Side-chain replacements in a nanobody against a Sel1 repeat protein

The target is a bacterial Sel1 repeat family protein.

Target sequence: MSRAFVKEDDHEREPQYRLPDPDSPYYDEAAAWALIQGADEGNSRSAELATGYRWGDPALKEHMRAILERAQAEGEDRVAQLARRFLRAAG

Starting nanobody, numbered sequentially along its chain like the target: EVQLVESGGGLVQPGRSLTLSCAASGFKIGLLGLGWYRQAPGKQRELVAAILVGSTDYADSVKGRFTISRDNAKNSIYLQMNSLRPEDTALYYCAAENYLRGKEYWGQGTQVTVSS

Co-folded model of the target and the binder:
């Protein structure tokens, strides 16, 4: 991996996605959030690599539906838009 | 001003119950991942319970005894602790994580001491 993709040294040694242990009961919901974060930042591939899920993966549909419903209730239009886009890709 | 403020800690006898509360101000918790952590003297901080939009998780040592909940309208997080044991003695922290922005927020902690 070229250093050209790394910003200045700012102490951010951790991946930008905060994922629990893969054995965690809430890993899939955290992964859904990471995919939304990646899409919001214009870097869906980094989120796919970090989580192990592709955009539109059916395994995450229930979590995305819950996130969409909560985002609509909270008036978070961008999150709602991304969750809908994921769900459309999931078919 | 962004804050998480815990309350409800104290000294209780084994077998009793206690409810911890955490009030968030300066941000909304509705889309955040929320958790309670604890740290006993000389130990590492450990996750006690987590609640996301649709998921919950508990440390094995508290499963069946503790219940995490959230009240988005009151912007508050709770931990109901039943059947308390001396090994539950610790400083308990409320935490919130904004997965979209990669930010996390921590309270200052509230002490729970379980002793006869």
């Amino acid at each position: 991996m070229s250093r050209a993709f790394v910003k200045e040294d700012d102490h951010e040694r951790e991946p930008q996605y905060r994922l629990p242990d893969p054995d965690s009961p809430y890993y899939d919901e955290a992964a859904a959030w990471a995919l939304i974060q990646g899409a919001d930042e214009g870097n869906s591939r980094s989120a796919e690599l970090a989580t192990g899920y592709r955009w539109g993966d059916p395994a995450l549909k229930e979590h995305m539906r819950a996130i969409l419903e909560r985002a609509q209730a909270e008036g978070e239009d961008r999150v709602a838009q991304l969750a809908r886009r994921f769900l459309r890709a999931a078919g | 001003e962004v804050q998480l403020v815990e309350s409800g800690g104290g000294l209780v006898q084994p077998g009793r119950s206690l409810t911890l509360s955490c009030a968030a101000s300066g941000f909304k918790i509705g889309l955040l991942g929320l958790g309670w952590y604890r740290q006993a003297p000389g130990k590492q901080r450990e996750l006690v319970a987590a609640i996301l939009v649709g998921s919950t998780d508990y440390a094995d040592s508290v499963k069946g005894r503790f219940t995490i909940s959230r009240d988005n309208a009151k912007n508050s997080i709770y931990l109901q602790m039943n059947s308390l044991r001396p090994e539950d003695t610790a400083l308990y922290y409320c935490a919130a994580e904004n997965y979209l922005r990669g930010k996390e927020y921590w309270g200052q902690g509230t002490q729970v001491t379980v002793s006869s």

Every structure and every effect on binding described here is a computed prediction, not a measurement.

Variant 1. Flag on G30→I with L52→V: a large affinity loss is predicted. In the starting design, which serves as the template, G30 in CDR1 makes a backbone hydrogen bond to target R70, and L52 in CDR2 rests against target Y26 and E29. The variant has no reliable modelled placement. Added bulk at 30 or shorter reach at 52 could be responsible, and the template stays as it is.

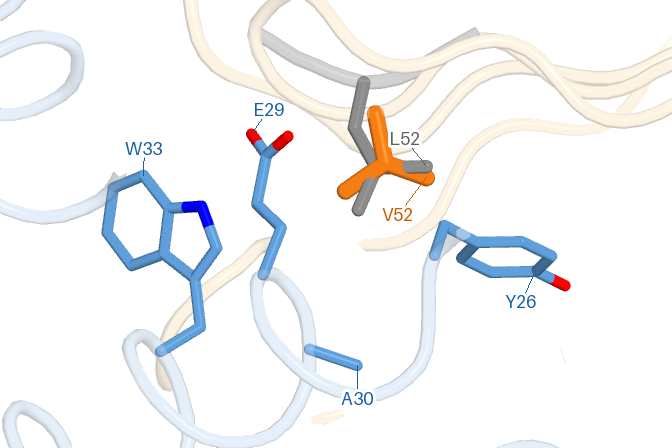
L52→V overlaid on the template's pose near target Y26 and E29, with the old side chain gray, the new one orange and target residues blue. These views use one predicted model apiece and draw its polar contacts as dashes; the text counts only contacts that most of the models share.

Variant 2. Predicted affinity for the V53→H and S55→Y variant goes down sharply. Binder V53 and S55 both make backbone hydrogen bonds to target E29. V53 also lies against target A66 and R70, while S55 touches target Y26 and offers its hydroxyl to E29. No dependable complex emerges, perhaps because rings are too large for this closely fitted loop. Neither replacement is kept.

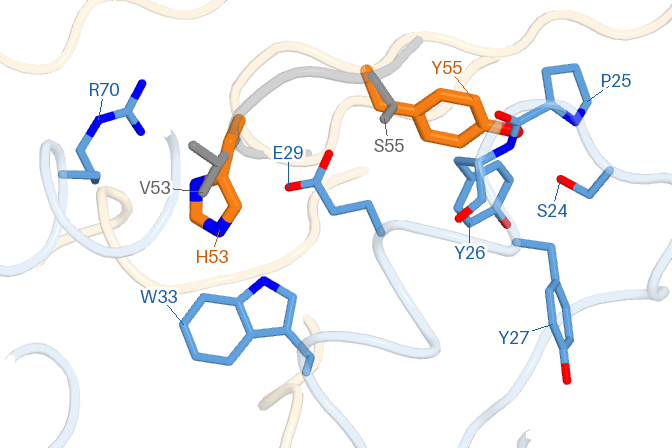
V53→H and S55→Y overlaid on the template's pose, with target Y26, E29 and R70.

Variant 3. For L31→W, the predicted binding outlook is strongly negative. Binder L31 in CDR1 nestles among target W33, R70, A71, E76 and V79, and with tryptophan there the nanobody finds no convincing position. Both side chains are hydrophobic, so size or shape is the likelier problem. Leucine stays.

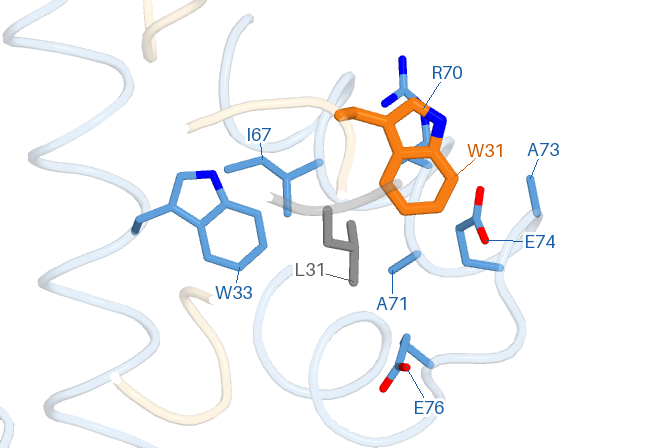
L31→W overlaid on the template's pose among target W33, R70, A71 and E76.

Variant 4. Flag on K28→N with S55→N: predicted affinity falls steeply. The pair removes the charge behind the salt bridge from CDR1 residue K28 to target E74, along with the serine hydroxyl that bonds to target E29. The resulting arrangement is too uncertain to show which loss matters more, and the template is unchanged.

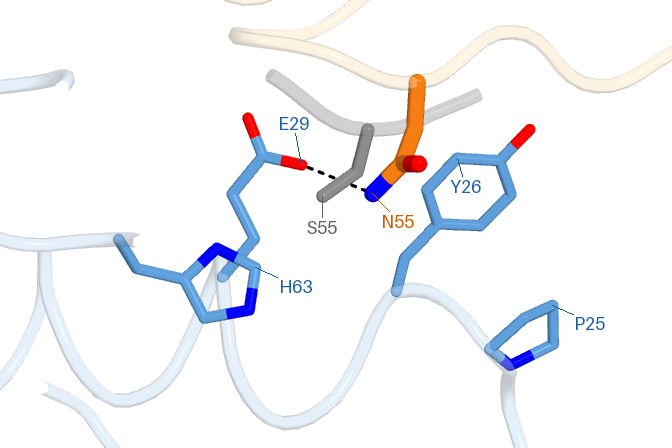
S55→N beside target P25, Y26, E29 and H63.

Variant 5. Predicted affinity for the L52→T and S55→G variant goes down. Binder T52 hydrogen-bonds to target E29 but gives up leucine's packing, and G55 makes no lasting contact. The nanobody shifts, gaining hydrogen bonds from its D57 to target Y26 and from its N72 to target E74. Meanwhile binder V53 loses its hold on target E29 and A66, and binder D57 leaves target P25. The new polar contacts apparently do not repay the lost fit, so the pair is dropped.

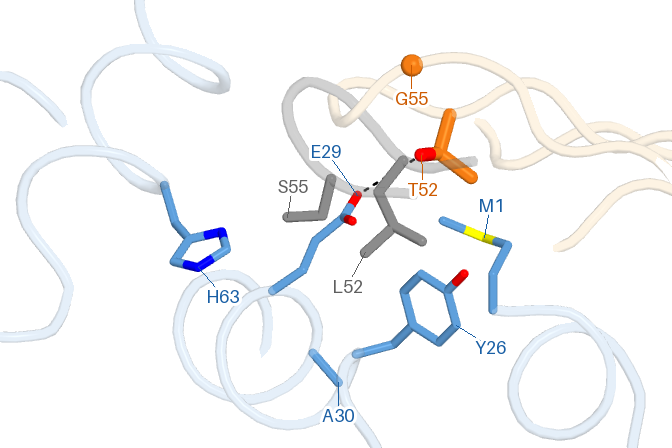
L52→T and S55→G near target Y26, E29 and A30.

Variant 6. For L52→I with S55→T, the modelled binding outlook is strongly negative. Both replacements look conservative, since one stays hydrophobic and the other keeps a hydroxyl. Yet the template's contacts with target Y26 and E29 give way to an ill-defined complex. Both new residues branch next to the backbone, which suggests that shape matters here as well as chemical class. The template stands.

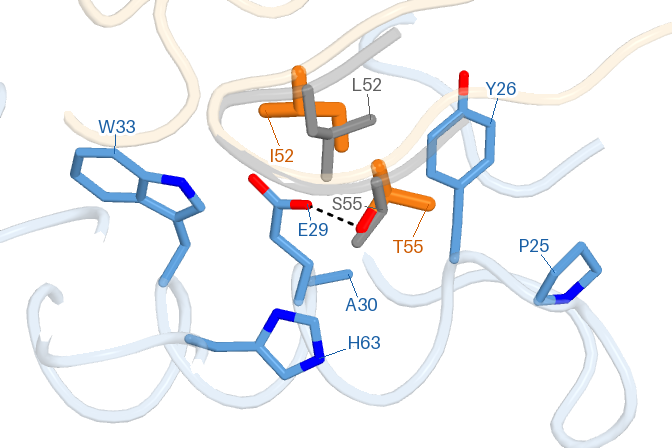
L52→I and S55→T near target P25, Y26 and E29.

Variant 7. Flag on L52→H with R101→G: a large drop in affinity is expected. A polar ring replaces the leucine lying on target Y26 and E29, and glycine removes the CDR3 arginine that pairs with target D40. The variant cannot be placed with confidence, and the two effects cannot be separated. Both are set aside.

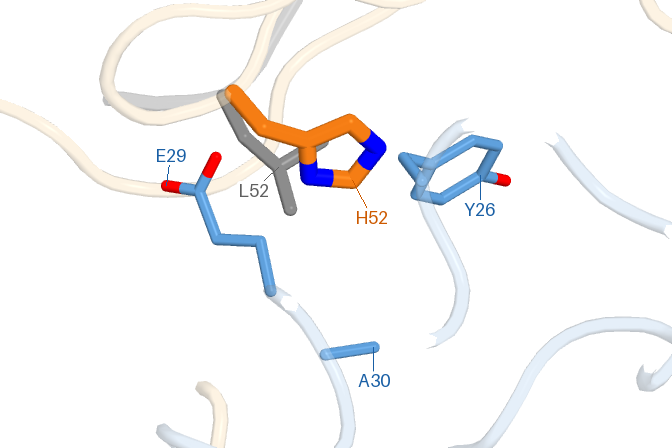
L52→H overlaid on the template's pose beside target Y26, E29 and A30.

Variant 8. Predicted affinity for the L52→P variant goes far down, and no trustworthy binding mode remains. Proline lacks leucine's reach toward target Y26 and E29. It also restricts the backbone, which may disturb the neighbouring binder residues that hydrogen-bond to target E29. L52 is retained.

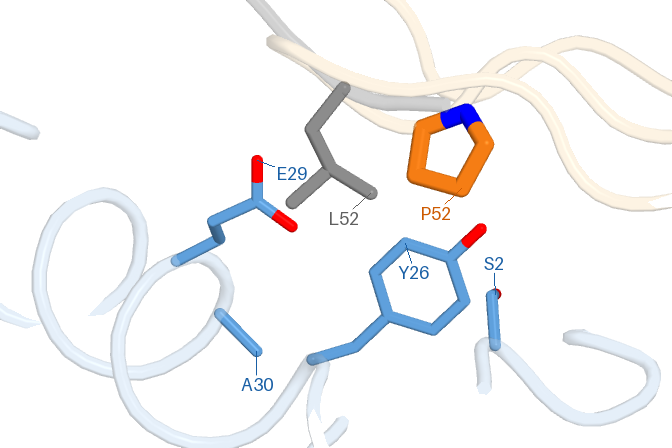
L52→P beside target Y26, E29 and A30.

Variant 9. For L100→F with G102→N, the predicted binding outlook is positive. In CDR3, L100 touches target I36, Q37 and D40. F100 keeps I36 and D40, leaves Q37, and reaches target W33, R78, V79 and L82. Binder N102 only grazes target Q16, R18 and Q37, where glycine has no stable contact. The aromatic ring plausibly fills a largely hydrophobic hollow more fully, although the pairing leaves each replacement's share unknown. Both enter the template.

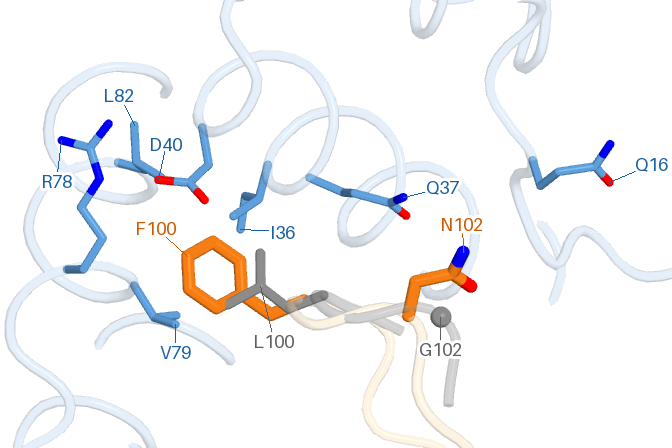
L100→F and G102→N with target Q16, I36, Q37, R78, V79 and L82.

Variant 10. Flag on G54→L with Y99→H: an affinity loss is predicted against the new template. L54 in CDR2 preserves the backbone hydrogen bond to target E29 and adds contact with target E62 and H63. In CDR3, Y99 leans on target R18 and W33, whereas H99 retains only W33. The lost arginine contact may outweigh the additions, or leucine may itself fit poorly. Neither is carried forward.

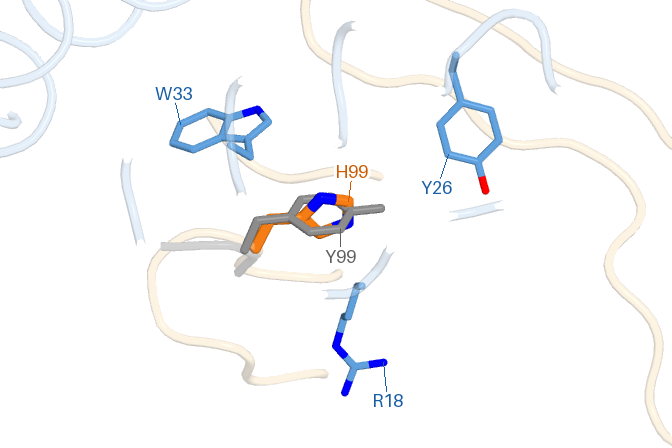
Y99→H near target R18, Y26 and W33.

Variant 11. Predicted affinity for the F100→P variant drops steeply. The ring of binder F100 lies among target W33, I36, V79 and L82, and with proline the nanobody has no well-defined seat. Proline probably leaves that hollow underfilled and may also bend CDR3. The template keeps F100.

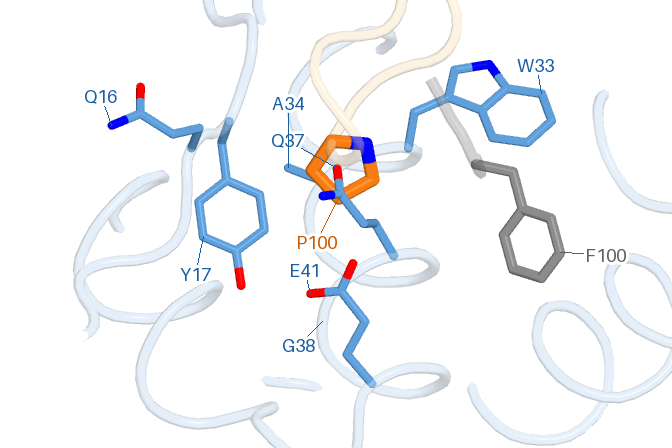
F100→P overlaid on the template's pose near target W33, A34 and Q37.

Variant 12. For V53→L with F100→I, the computed binding outlook is strongly negative. Binder L53 keeps the backbone bond to target E29 and the contact with target R70, exchanging A66 for W33 and I67. Binder I100 touches target W33, I36 and Q37 but no longer reaches D40, R78, V79 or L82. That retreat is a plausible cause, though L53 may contribute. The pair is discarded.

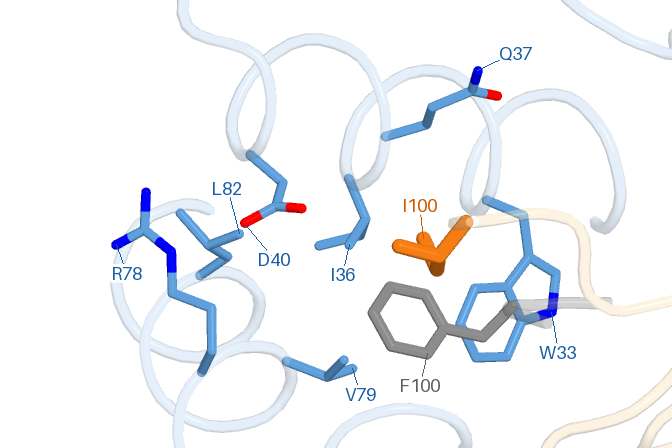
F100→I among target W33, I36, Q37, V79 and L82.

Variant 13. Flag on G30→Y with E104→D: modelled affinity falls by a wide margin. Tyrosine adds a large ring where binder G30 bonds through the backbone to target R70. Aspartate keeps the charge of CDR3 residue E104 but may be too short for its salt bridge with target R18. With no credible complex to inspect, both explanations remain guesses, and the template holds.

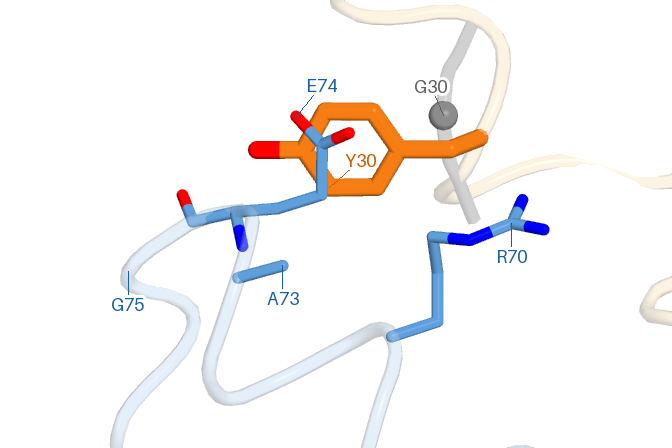
G30→Y overlaid on the template's pose beside target R70, A73 and E74.

Variant 14. Predicted affinity for the V53→I and E97→L variant goes up. Binder I53 preserves valine's contacts with target E29, A66 and R70 and extends to target I67. In CDR3, L97 gives up glutamate's salt bridge with target R18 but still rests against that residue, and binder Y99 gains contact with target A30. Better nonpolar packing seems to offset the lost charge pair, though neither replacement is tested alone. Both join the template.

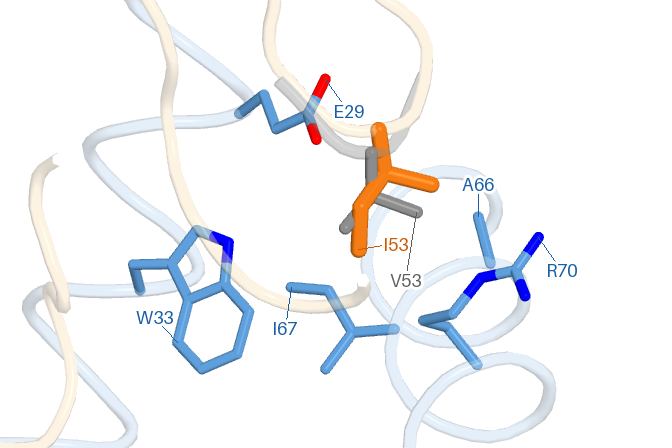
V53→I with target E29, A66, I67 and R70.

Variant 15. For F100→R, the predicted binding outlook is strongly negative. Binder F100 touches target D40, so arginine might seem to offer a salt bridge, but the variant settles into no reliable position. The surroundings are mostly nonpolar and include the positive target R78, which probably makes them a poor home for another positive charge. F100 remains.

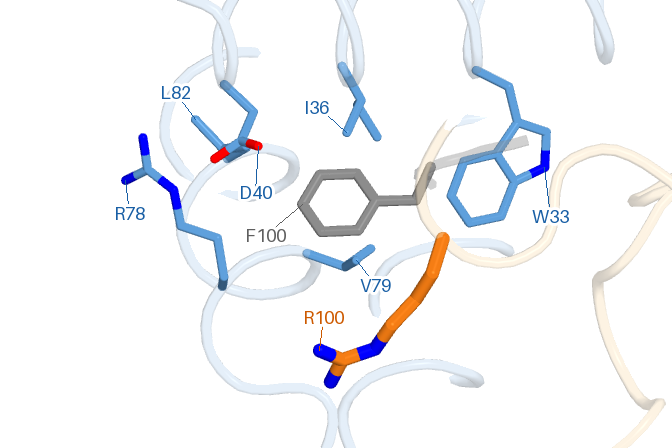
F100→R overlaid on the template's pose among target W33, I36, D40 and R78.

Variant 16. Flag on G54→S: an affinity gain is predicted. Binder G54 offers only a backbone hydrogen bond to target E29. Serine keeps it and adds side-chain hydrogen bonds to target E29 and H63. The gain belongs to this replacement alone, probably because a small hydroxyl reaches polar partners without crowding the loop. S54 becomes part of the template.

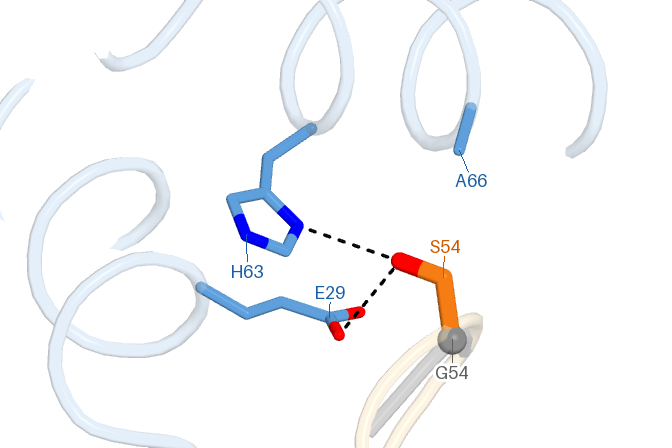
G54→S beside target E29, H63 and A66.

Variant 17. Predicted affinity for the G30→K and F100→W variant goes down sharply. Lysine brings bulk and positive charge to the site that bonds to target R70, while tryptophan enlarges the ring seated among target W33, I36, V79 and L82. The modelled complex is too uncertain to apportion the loss, and neither replacement is adopted.

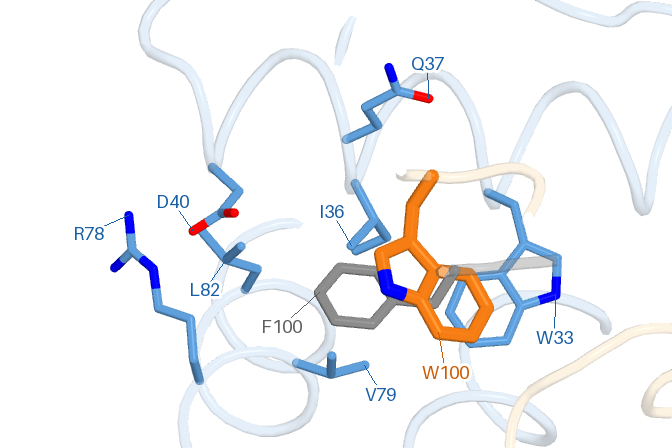
F100→W with target W33, I36, R78, V79 and L82.

Variant 18. For Y99→Q with N102→R, the expected binding outlook is strongly negative. Binder Y99 covers target R18, A30 and W33, while Q99 touches only W33. In this template, binder N102 hydrogen-bonds to target R18 and the backbone of target Q16. R102 keeps the Q16 bond, meets target Q37 and forms a salt bridge with target E41, and binder F100 also picks up Q37. Both replaced positions let go of target R18, which may cost more than the new contacts return. The template is unchanged.

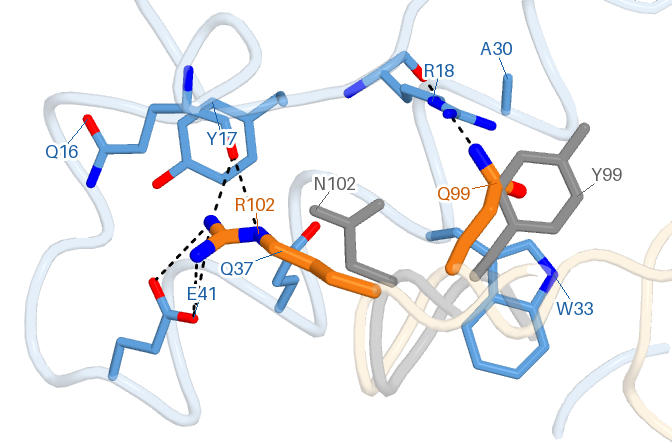
Y99→Q and N102→R with target Q16, R18, W33, Q37 and E41.

Variant 19. Flag on F100→W: an affinity loss is predicted. Binder W100 still touches target W33, I36 and V79 but loses D40, R78 and L82, so the larger ring apparently sits less well. The decline is milder than in variant 17, made on the same template, which suggests that G30→K adds harm of its own there. Phenylalanine is kept.

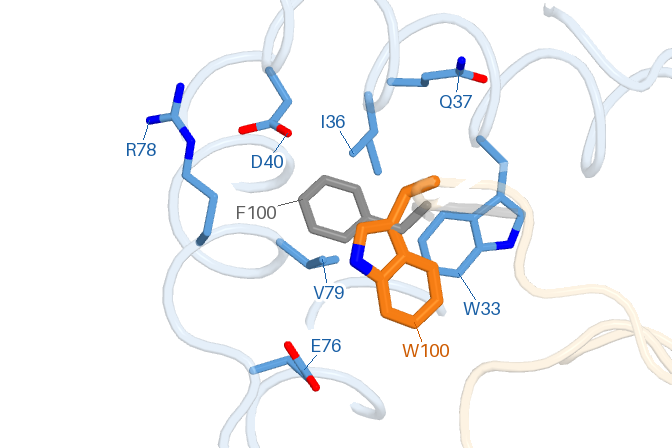
F100→W near target W33, I36, D40, R78 and V79.

The best design overall is variant 16, which carries V53→I, G54→S, E97→L, L100→F and G102→N. Its predicted binding is far better than that of the starting nanobody, and its interface is modelled with confidence.

Final sequence: EVQLVESGGGLVQPGRSLTLSCAASGFKIGLLGLGWYRQAPGKQRELVAAILISSTDYADSVKGRFTISRDNAKNSIYLQMNSLRPEDTALYYCAALNYFRNKEYWGQGTQVTVSS

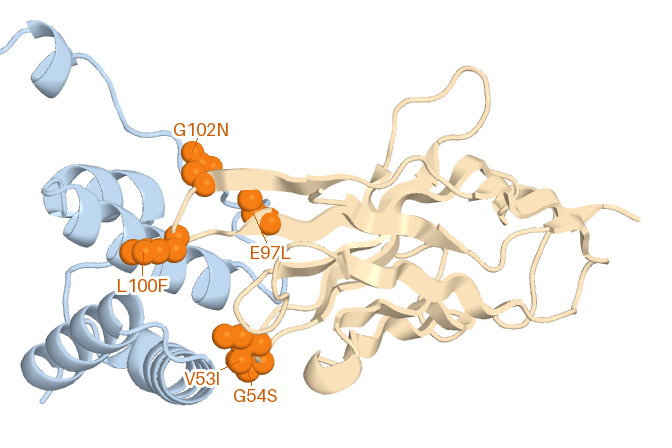
The whole final complex, with the target pale blue, the binder pale orange and the side chains that differ from the start as orange spheres.

In CDR3, the predictions favor phenylalanine at binder position 100, in the hollow lined by target W33, I36, V79 and L82. Proline, arginine and tryptophan each fare worse there alone, as does isoleucine in a pair. Nearby, binder L97, Y99, N102 and E104 surround target R18 with packing, a hydrogen bond and a salt bridge. Position 97 can do without its charge, while the paired variants that replace Y99 or E104 all lose ground.

In CDR2, the predictions favor a close fit around target Y26 and E29. That means leucine at binder position 52, isoleucine at 53 reaching target A66 and I67, and small hydroxyl side chains at 54 and 55, with the backbone hydrogen bonds to target E29 intact. Every variant that alters L52 or S55 ranks lower, even with conservative replacements, although most of this evidence comes from pairs.

In CDR1, the predictions favor glycine at 30 and leucine at 31, both against target R70, and argue against added bulk at either position. The starting salt bridges from binder K28 and R101 are absent from the final interface, so they appear less central. Overall, the modelled target prefers hydrophobic side chains of matching shape and short polar ones that add hydrogen bonds, and it tends to penalize oversized rings, proline at 52 or 100, and positive charge in its hydrophobic hollow.